# Substitutions in a minibinder against an Acidithiobacillus peptidase C39-like protein

A tryptophan in a target helix lends its broad aromatic face to this binding site, among leucines, a proline and several charged side chains. The target is a peptidase C39-like domain-containing protein from Acidithiobacillus, possibly just one domain of it, and the binder is a helical, 63-residue miniprotein.

Target sequence: MHKYQGSLDGLCGPYAVVNAFHLLGCDDEVLEDIFKVACQSPVRSRWPDLLWEGTGLGDLQRMIRSVMKLPCIDTSDLKVVYPFLNNNYVNTKNYWEHFCGFTDNERFKCGILGLHSPGEHWIVFKREGRLIEFYDSSPKRPRIRKRIRSIDAAGRRRKPANWLVEPRETILFQSRS

Starting binder: SRYLEELRKIKDQKIQNKWLLYALAYAFGLPESDEKIVKSLAKKGKYDEAYDFIENFLKKKEK

Folding the sequences together gives this model.
């Protein structure tokens, strides 16, 4: 089934949650239920404006918690980590060092990053050695590989075309075992 | 209203995406029975009818 958000950028959060759980092994038949639960997890009063404004980190936290409670999903071996939620890094270099420490771990499965450039966006990723492989719901090119060195963080952009991530918006899915 | 105008812009894009229709139905507050109608229309590929159903709901709500 083709999984992209159409023209409304505000749904990239729910789609990122769906795509993350797909990478974690959820079958296509449950993905629609995941999407429904994800969309229904933000505070109701944020709708319909969320269609255009988009979802924040708090919304995604609610989505992931609600999805993990679905009886059709076995999450007994799943841990969700927000390693930079409290700005616990000293600079951009330190962020990427800690990021690699978390994602080079054999228990790491996949994650979600918040992009602030080239636009506000939630995107799913996996690690492939020194590369990050991205799974984007917006373009028809679902696999984009980038070297960590080519990605800027924390509001510092070395080149205008570089992607910029927000460190607080780092969500990691790990096995407990 | 502003929401009717925004919905009409979305309709004019002719997006054939059932998950978008489900999100719109929830976002605009369709009751569960009406959500099921939108879901049925979308599953049958009747996207224009599903968009029209949501628009008509909003028109009635604004009266």
């Amino acid at each position: 089934m083709h999984k992209y958000q159409g023209s409304l950028d505000g749904l990239c959060g729910p789609y990122a949650v769906v795509n993350a759980f797909h990478l974690l092994g959820c079958d296509d038949e449950v993905l629609e239920d995941i999407f429904k639960v994800a969309c229904q997890s933000p505070v109701r009063s944020r709708w319909p404006d969320l269609l255009w404004e988009g979802t924040g980190l708090g919304d995604l936290q609610r989505m992931i918690r609600s999805v993990m409670k679905l009886p059709c999903i076995d999450t007994s071996d799943l841990k969700v980590v927000y390693p930079f939620l409290n700005n616990n890094y000293v600079n951009t270099k330190n962020y990427w060092e800690h990021f690699c420490g978390f994602t080079d771990n054999e228990r790491f499965k996949c994650g979600i990053l918040g992009l602030h450039s080239p636009g506000e966006h939630w995107i799913v990723f996996k690690r492939e050695g020194r590369l990050i492989e991205f799974y984007d719901s917006s373009p028809k090119r679902p696999r984009i590989r980038k070297r960590i060195r080519s990605i800027d963080a924390a509001g510092r952009r070395r080149k205008p075309a570089n992607w910029l991530v927000e460190p607080r918006e780092t969500i990691l899915f790990q096995s407990r075992s | 209203s502003r929401y009717l105008e925004e919905l009409r812009k979305i309709k004019d894009q002719k997006i054939q995406n059932k998950w978008l229709l489900y999100a719109l139905a929830y976002a605009f507050g369709l009751p569960e029975s009406d959500e099921k109608i939108v879901k049925s229309l979308a599953k049958k590929g009747k996207y224009d009818e599903a968009y029209d159903f949501i628009e008509n709901f909003l028109k009635k709500k604004e009266k």

All structures are modelled, and whether a substitution strengthens, weakens or maintains binding is calculated, not measured. Each round alters the parent, the best design so far. Substitutions always refer to the binder.

## Round 1: A27G

A27, in binder helix 2, rests against target W47, P48 and L51 and hydrogen-bonds to R44 through its backbone. The predicted effect of A27G on binding is an improvement, so it is carried forward.

Glycine keeps the hydrogen bond but gives up the packing. The binder shifts, bringing its R2 against target P48 and its Y3 against W47. Removing the methyl group may allow a better seating.

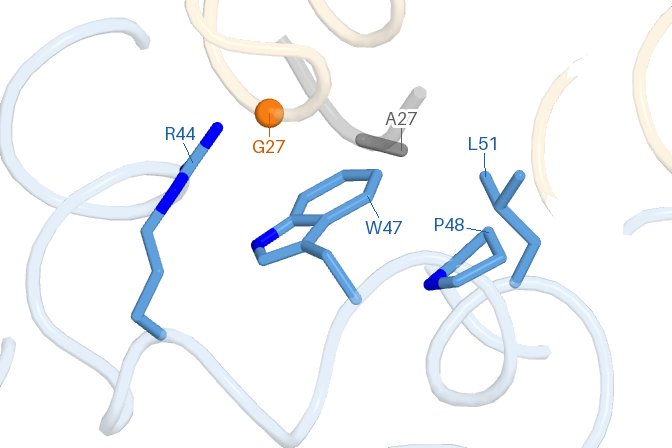
A27G beside target R44, W47, P48 and L51, with the old side chain gray, the new one orange and target residues blue. Dashes in these pictures mark polar contacts in a single prediction; the text goes by what most predictions agree on, which may be fewer bonds.

## Round 2: W19L

W19, in helix 2, lies against target Y15, E32 and F35. The modelled grip of the W19L variant loosens.

Leucine reaches only Y15, and the binder moves. It is probably too small to span the patch that tryptophan covers.

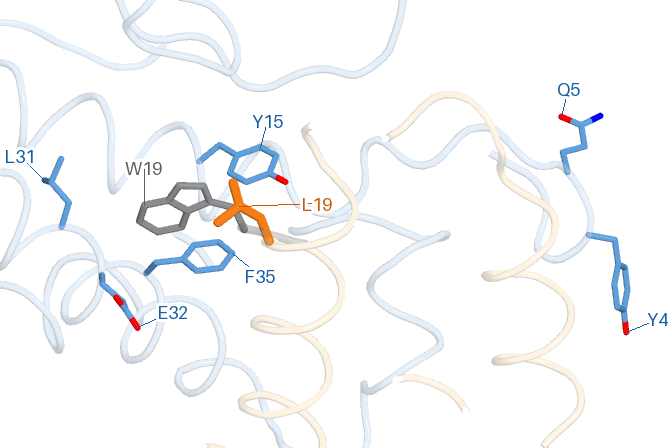
W19L with target Y15, L31, E32 and F35.

## Round 3: K9R and W19L

K9, in helix 1, grazes target W52, while W19 covers Y15, E32 and F35. Of parent and variant, the better predicted binder is the parent.

R9 finds no steady partner, and L19 again retains only Y15. Since W19L is unfavorable alone, it could account for the result.

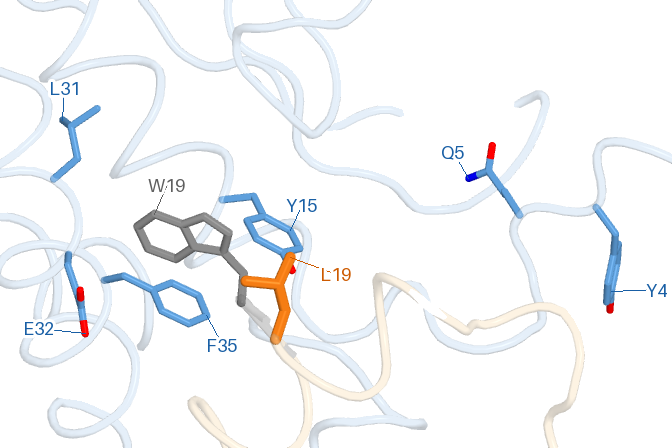
W19L near target Y15, E32 and F35.

## Round 4: W19F

W19F puts a smaller aromatic against target Y15, E32 and F35, the tryptophan's partners. Versus the parent, this variant is expected to bind more weakly.

Phenylalanine also holds only Y15, and binder Y22 loses target F35. Aromatic character seems insufficient without the reach of tryptophan's fused rings.

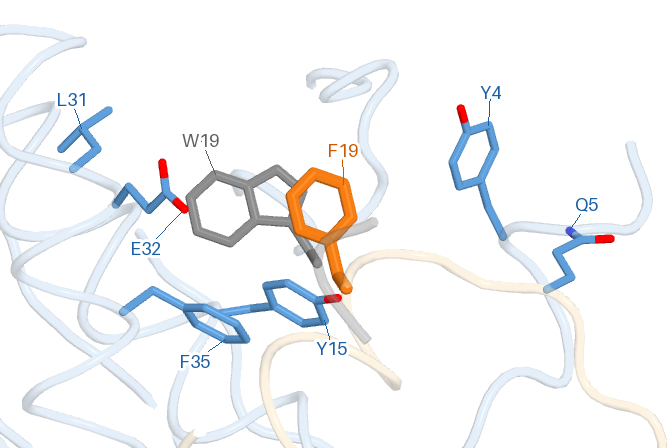
W19F with target Y15, L31, E32 and F35.

## Round 5: Y26E and F28W

In helix 2, Y26 lies across target F35, K36, C39 and Q40, and F28 against W47, P48 and L51. The binder bearing Y26E and F28W is predicted to underperform the parent badly.

No reliable binding arrangement emerges. Replacing a packed ring with a charge could be costly, as could crowding in a larger ring, but the effects cannot be separated.

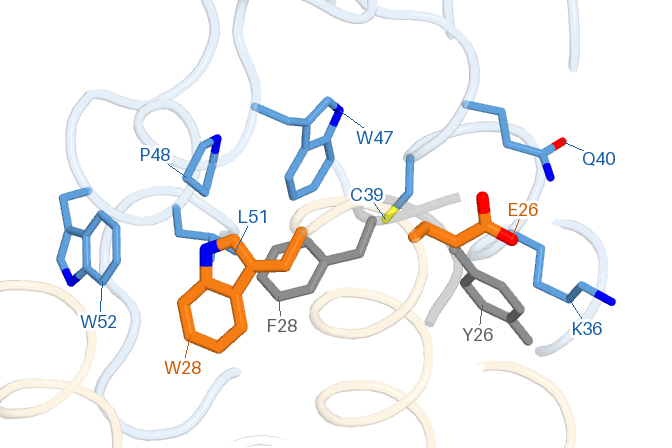
Y26E and F28W with target K36, C39, Q40, W47, P48 and L51.

## Round 6: Y26P

Besides packing from target F35 to Q40, Y26 makes a backbone hydrogen bond to Q40. The sequence containing Y26P is predicted to bind far more loosely.

The model cannot place it with confidence. Proline removes the aromatic surface and tends to disrupt helices, and either may matter.

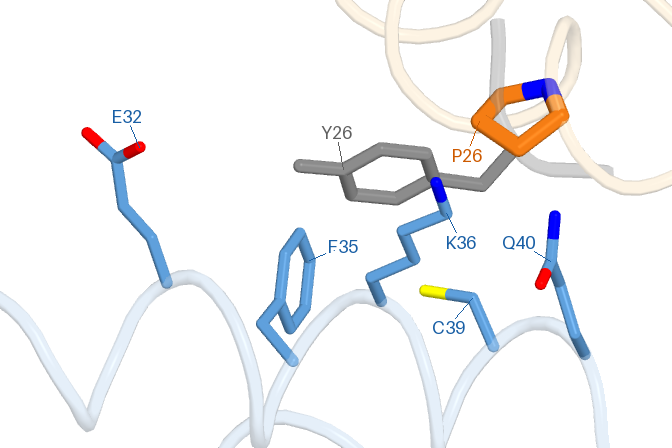
The Y26P variant laid onto the earlier design's pose, near target F35, K36, C39 and Q40.

## Round 7: Y3A and N17Y

Y3, in helix 1, touches target W47 and P48 and hydrogen-bonds to W47's backbone. N17, in a loop, meets target Y4 and hydrogen-bonds to Q5. The computed effect of Y3A with N17Y is a reduction in binding.

A3 makes no lasting contact, and Y17 lies against target Y15 instead of its old partners. Either the missing ring or the lost polar attachment could be responsible.

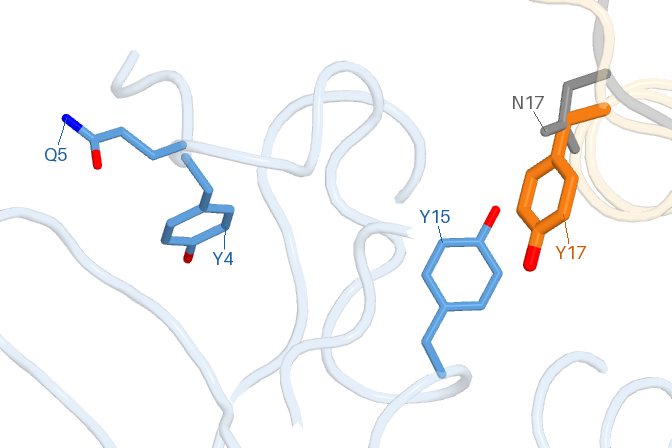
N17Y with target Y4, Q5 and Y15.

## Round 8: R2Y and L20Y

R2, in helix 1, contacts target W47 and P48 and forms a salt bridge with D49. L20, in helix 2, touches target L8. The variant's predicted grip slackens.

Y2 meets target W52 and Y20 meets L11. These new contacts apparently fail to repay the lost ones, including the salt bridge and binder Y3's hold on W47.

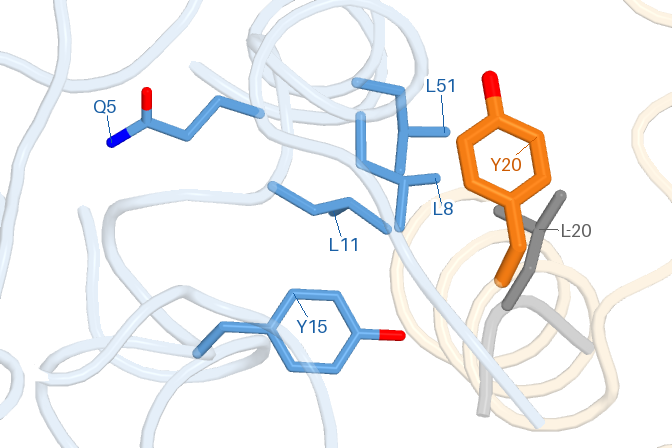
L20Y with target L8, L11 and Y15.

## Round 9: K9R and Q13M

In helix 1, K9 brushes target W52, and Q13 skims S7, L8 and W52. Of the two designs, the better predicted binder is the variant, which becomes the parent.

R9 and M13 both settle against W52. Arginine's flat tip and methionine's flexible, nonpolar chain each suit an aromatic face. Neither is isolated here, and R9 made no such contact alongside W19L.

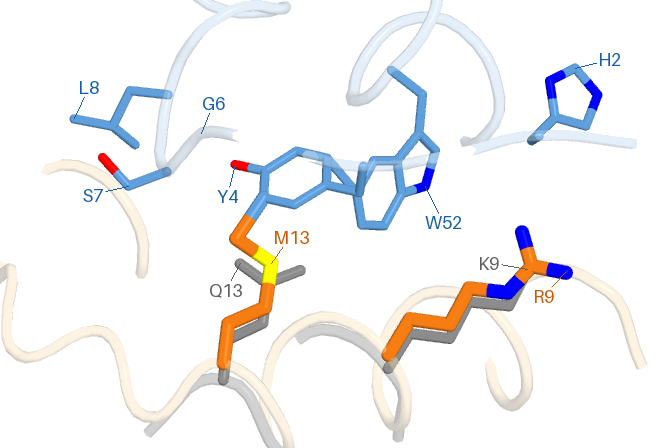
Q13M and K9R with target S7, L8 and W52.

## Round 10: A23Y and Y26Q

In helix 2, A23 nestles against target L11 and F35, while Y26 spans F35, K36, C39 and Q40. Set against the parent, the variant is expected to bind much more weakly.

Its placement is uncertain. Tyrosine may overfill alanine's space, but position 26 has also lost its ring, as in the other variants that fared badly there.

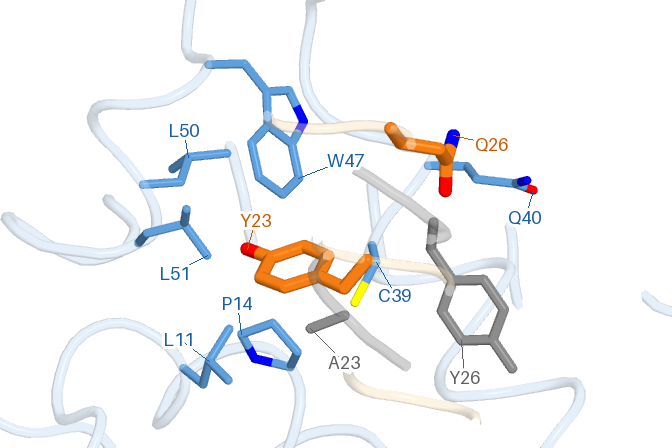
A23Y and Y26Q with target L11, C39, Q40 and W47.

## Round 11: E6A and D12A

E6, in helix 1, touches target P48 and hydrogen-bonds to W52, but sits near the likewise negative D49. Nearby D12 has no steady target partner. The binder bearing E6A and D12A is predicted to outperform the parent and replaces it.

A6 packs against P48 and W52, while A12 stays clear. Binder W19 gains target L31 and Y22 hydrogen-bonds to target E32, although M13 leaves W52. Relieved charge repulsion is a plausible cause, but both alanines may also stabilize the helix.

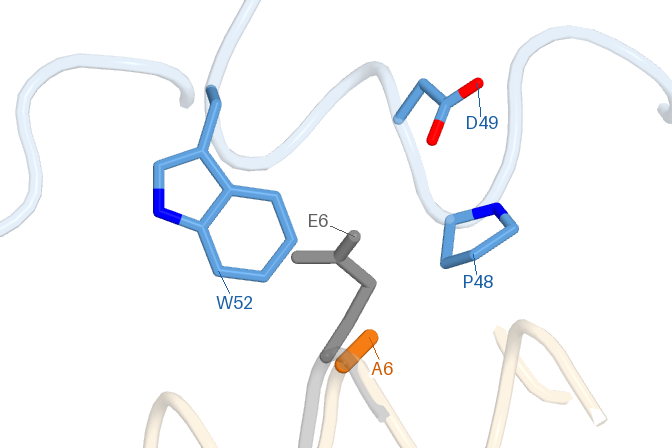
E6A with target P48, D49 and W52.

## Round 12: F28T and E35D

F28 now rests on target W47 and L51, and E35, in helix 3, forms a salt bridge with target K36. The sequence containing F28T and E35D binds far more loosely in the prediction.

T28 merely grazes target R44, and D35 scarcely reaches K36. Both replacements look too short to keep the original contacts.

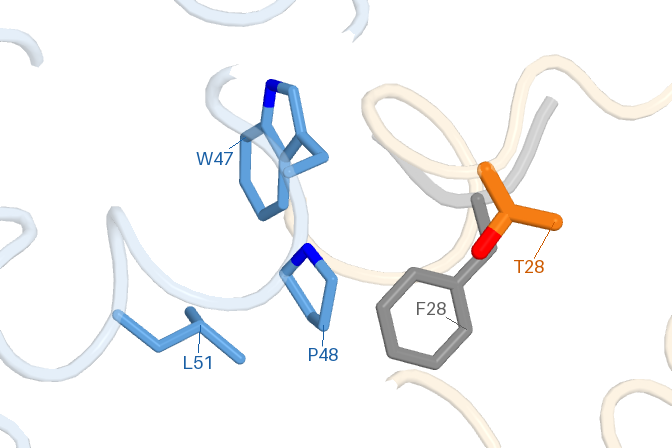
F28T with target W47, P48 and L51.

## Round 13: F28L

F28L alone changes the side chain lying on target W47 and L51, keeping it hydrophobic. The predicted effect on binding is a large reduction.

Leucine loses both partners and only brushes R44, while binder N17 and W19 also shed contacts. With the threonine and tryptophan variants, this suggests that phenylalanine's particular shape matters, although only leucine is tested alone.

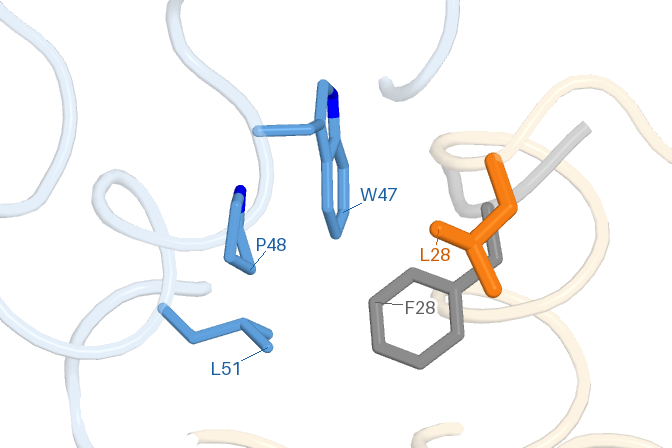
F28L with target W47, P48 and L51.

## Round 14: I10E and E35A

I10, in helix 1, sits against target L8 and W52, and E35 pairs with target K36. The variant's modelled grip loosens.

E10 trades its packing for a hydrogen bond to target S7. A35 loses its salt bridge, though the binder's own E32 picks up K36. A charge seems ill suited to isoleucine's nonpolar setting, but either substitution could contribute.

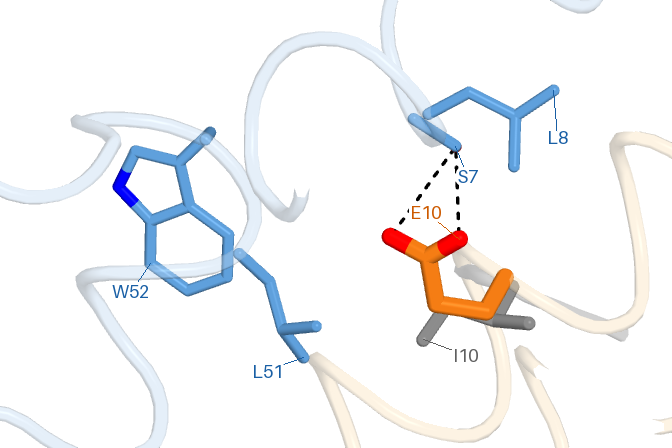
I10E with target S7, L8 and W52.

## Round 15: W19L and K39E

W19 now covers target K3, Y15, L31, E32 and F35, and K39, in helix 3, forms a salt bridge with target E32. Between parent and variant, the prediction favors the parent.

L19 keeps only Y15 and F35. Binder E39 has no partner, and K43 also loses its bridge to target E32. Charge reversal probably compounds the familiar cost of leucine.

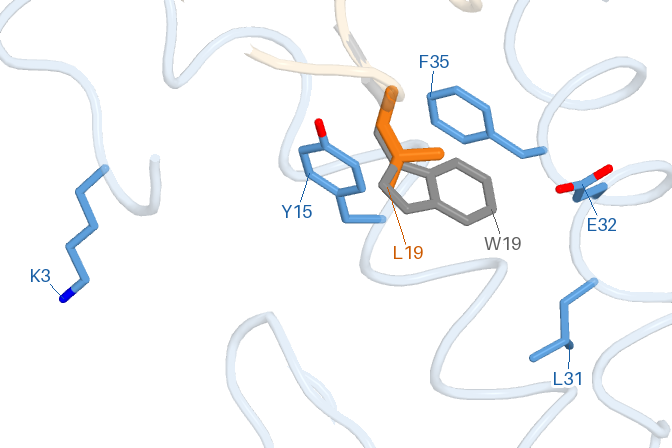
W19L with target K3, Y15, L31, E32 and F35.

## Round 16: W19E and Y22F

W19 fills that same patch, while Y22, also in helix 2, lies on target E32 and F35 and hydrogen-bonds to E32. Compared with the parent, the variant is expected to bind more weakly.

E19 retains only Y15, and F22, lacking the hydroxyl, hardly meets its partners. Every W19 replacement has been unfavorable, so Y22F's share is unclear.

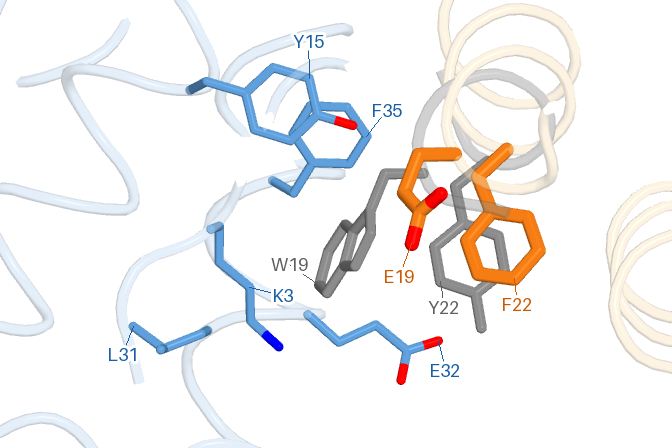
W19E and Y22F with target Y15, L31, E32 and F35.

## Round 17: Y3F

Y3 leans on target W47 and P48. The binder bearing Y3F is predicted to perform like the parent, which is retained.

F3 preserves both contacts, suggesting that the hydroxyl is dispensable here.

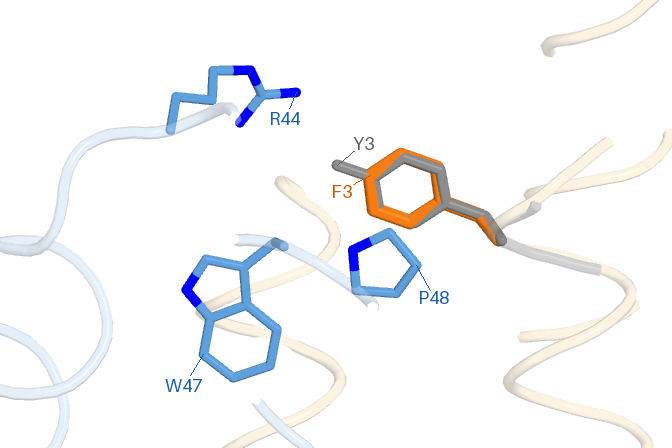
Y3F with target R44, W47 and P48.

## The resulting design

The best design comes from round 11 and carries E6A, K9R, D12A, Q13M and A27G. It is predicted to bind far better than the starting binder, with a confidently modelled interface.

Final binder: SRYLEALRRIKAMKIQNKWLLYALAYGFGLPESDEKIVKSLAKKGKYDEAYDFIENFLKKKEK

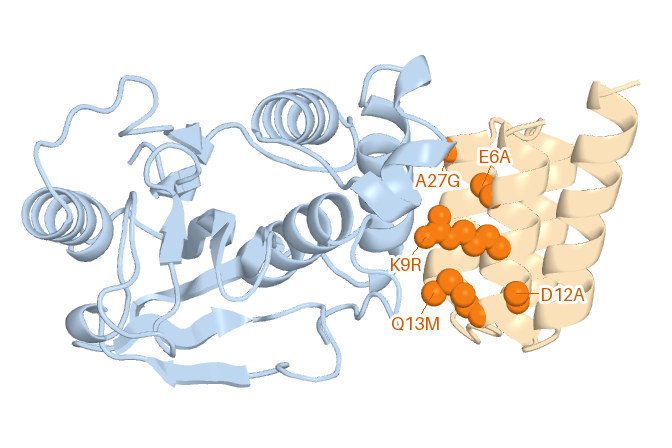
The final complex, with the target pale blue, the binder pale orange and side chains that differ from the start as orange spheres.

## What this target wants

The predictions favor an aromatic core on binder helix 2: tryptophan at 19 across target Y15, L31, E32 and F35, tyrosine at 26 along F35 to Q40, and phenylalanine at 28 against W47 and L51. Glycine is preferred over alanine at 27.

On helix 1, tyrosine or phenylalanine serves at 3. Less certainly, because they were tested in pairs, the favored designs place A6, R9 and I10 around target W52 and keep small A23 against L11 and F35. They also retain polar links from binder R2 to target D49, N17 to Y4, E35 to K36, and Y22, K39 and K43 to E32.

The predictions discourage shrinking W19, replacing Y26 or F28, and putting acidic side chains on hydrophobic patches or near target D49 and E32.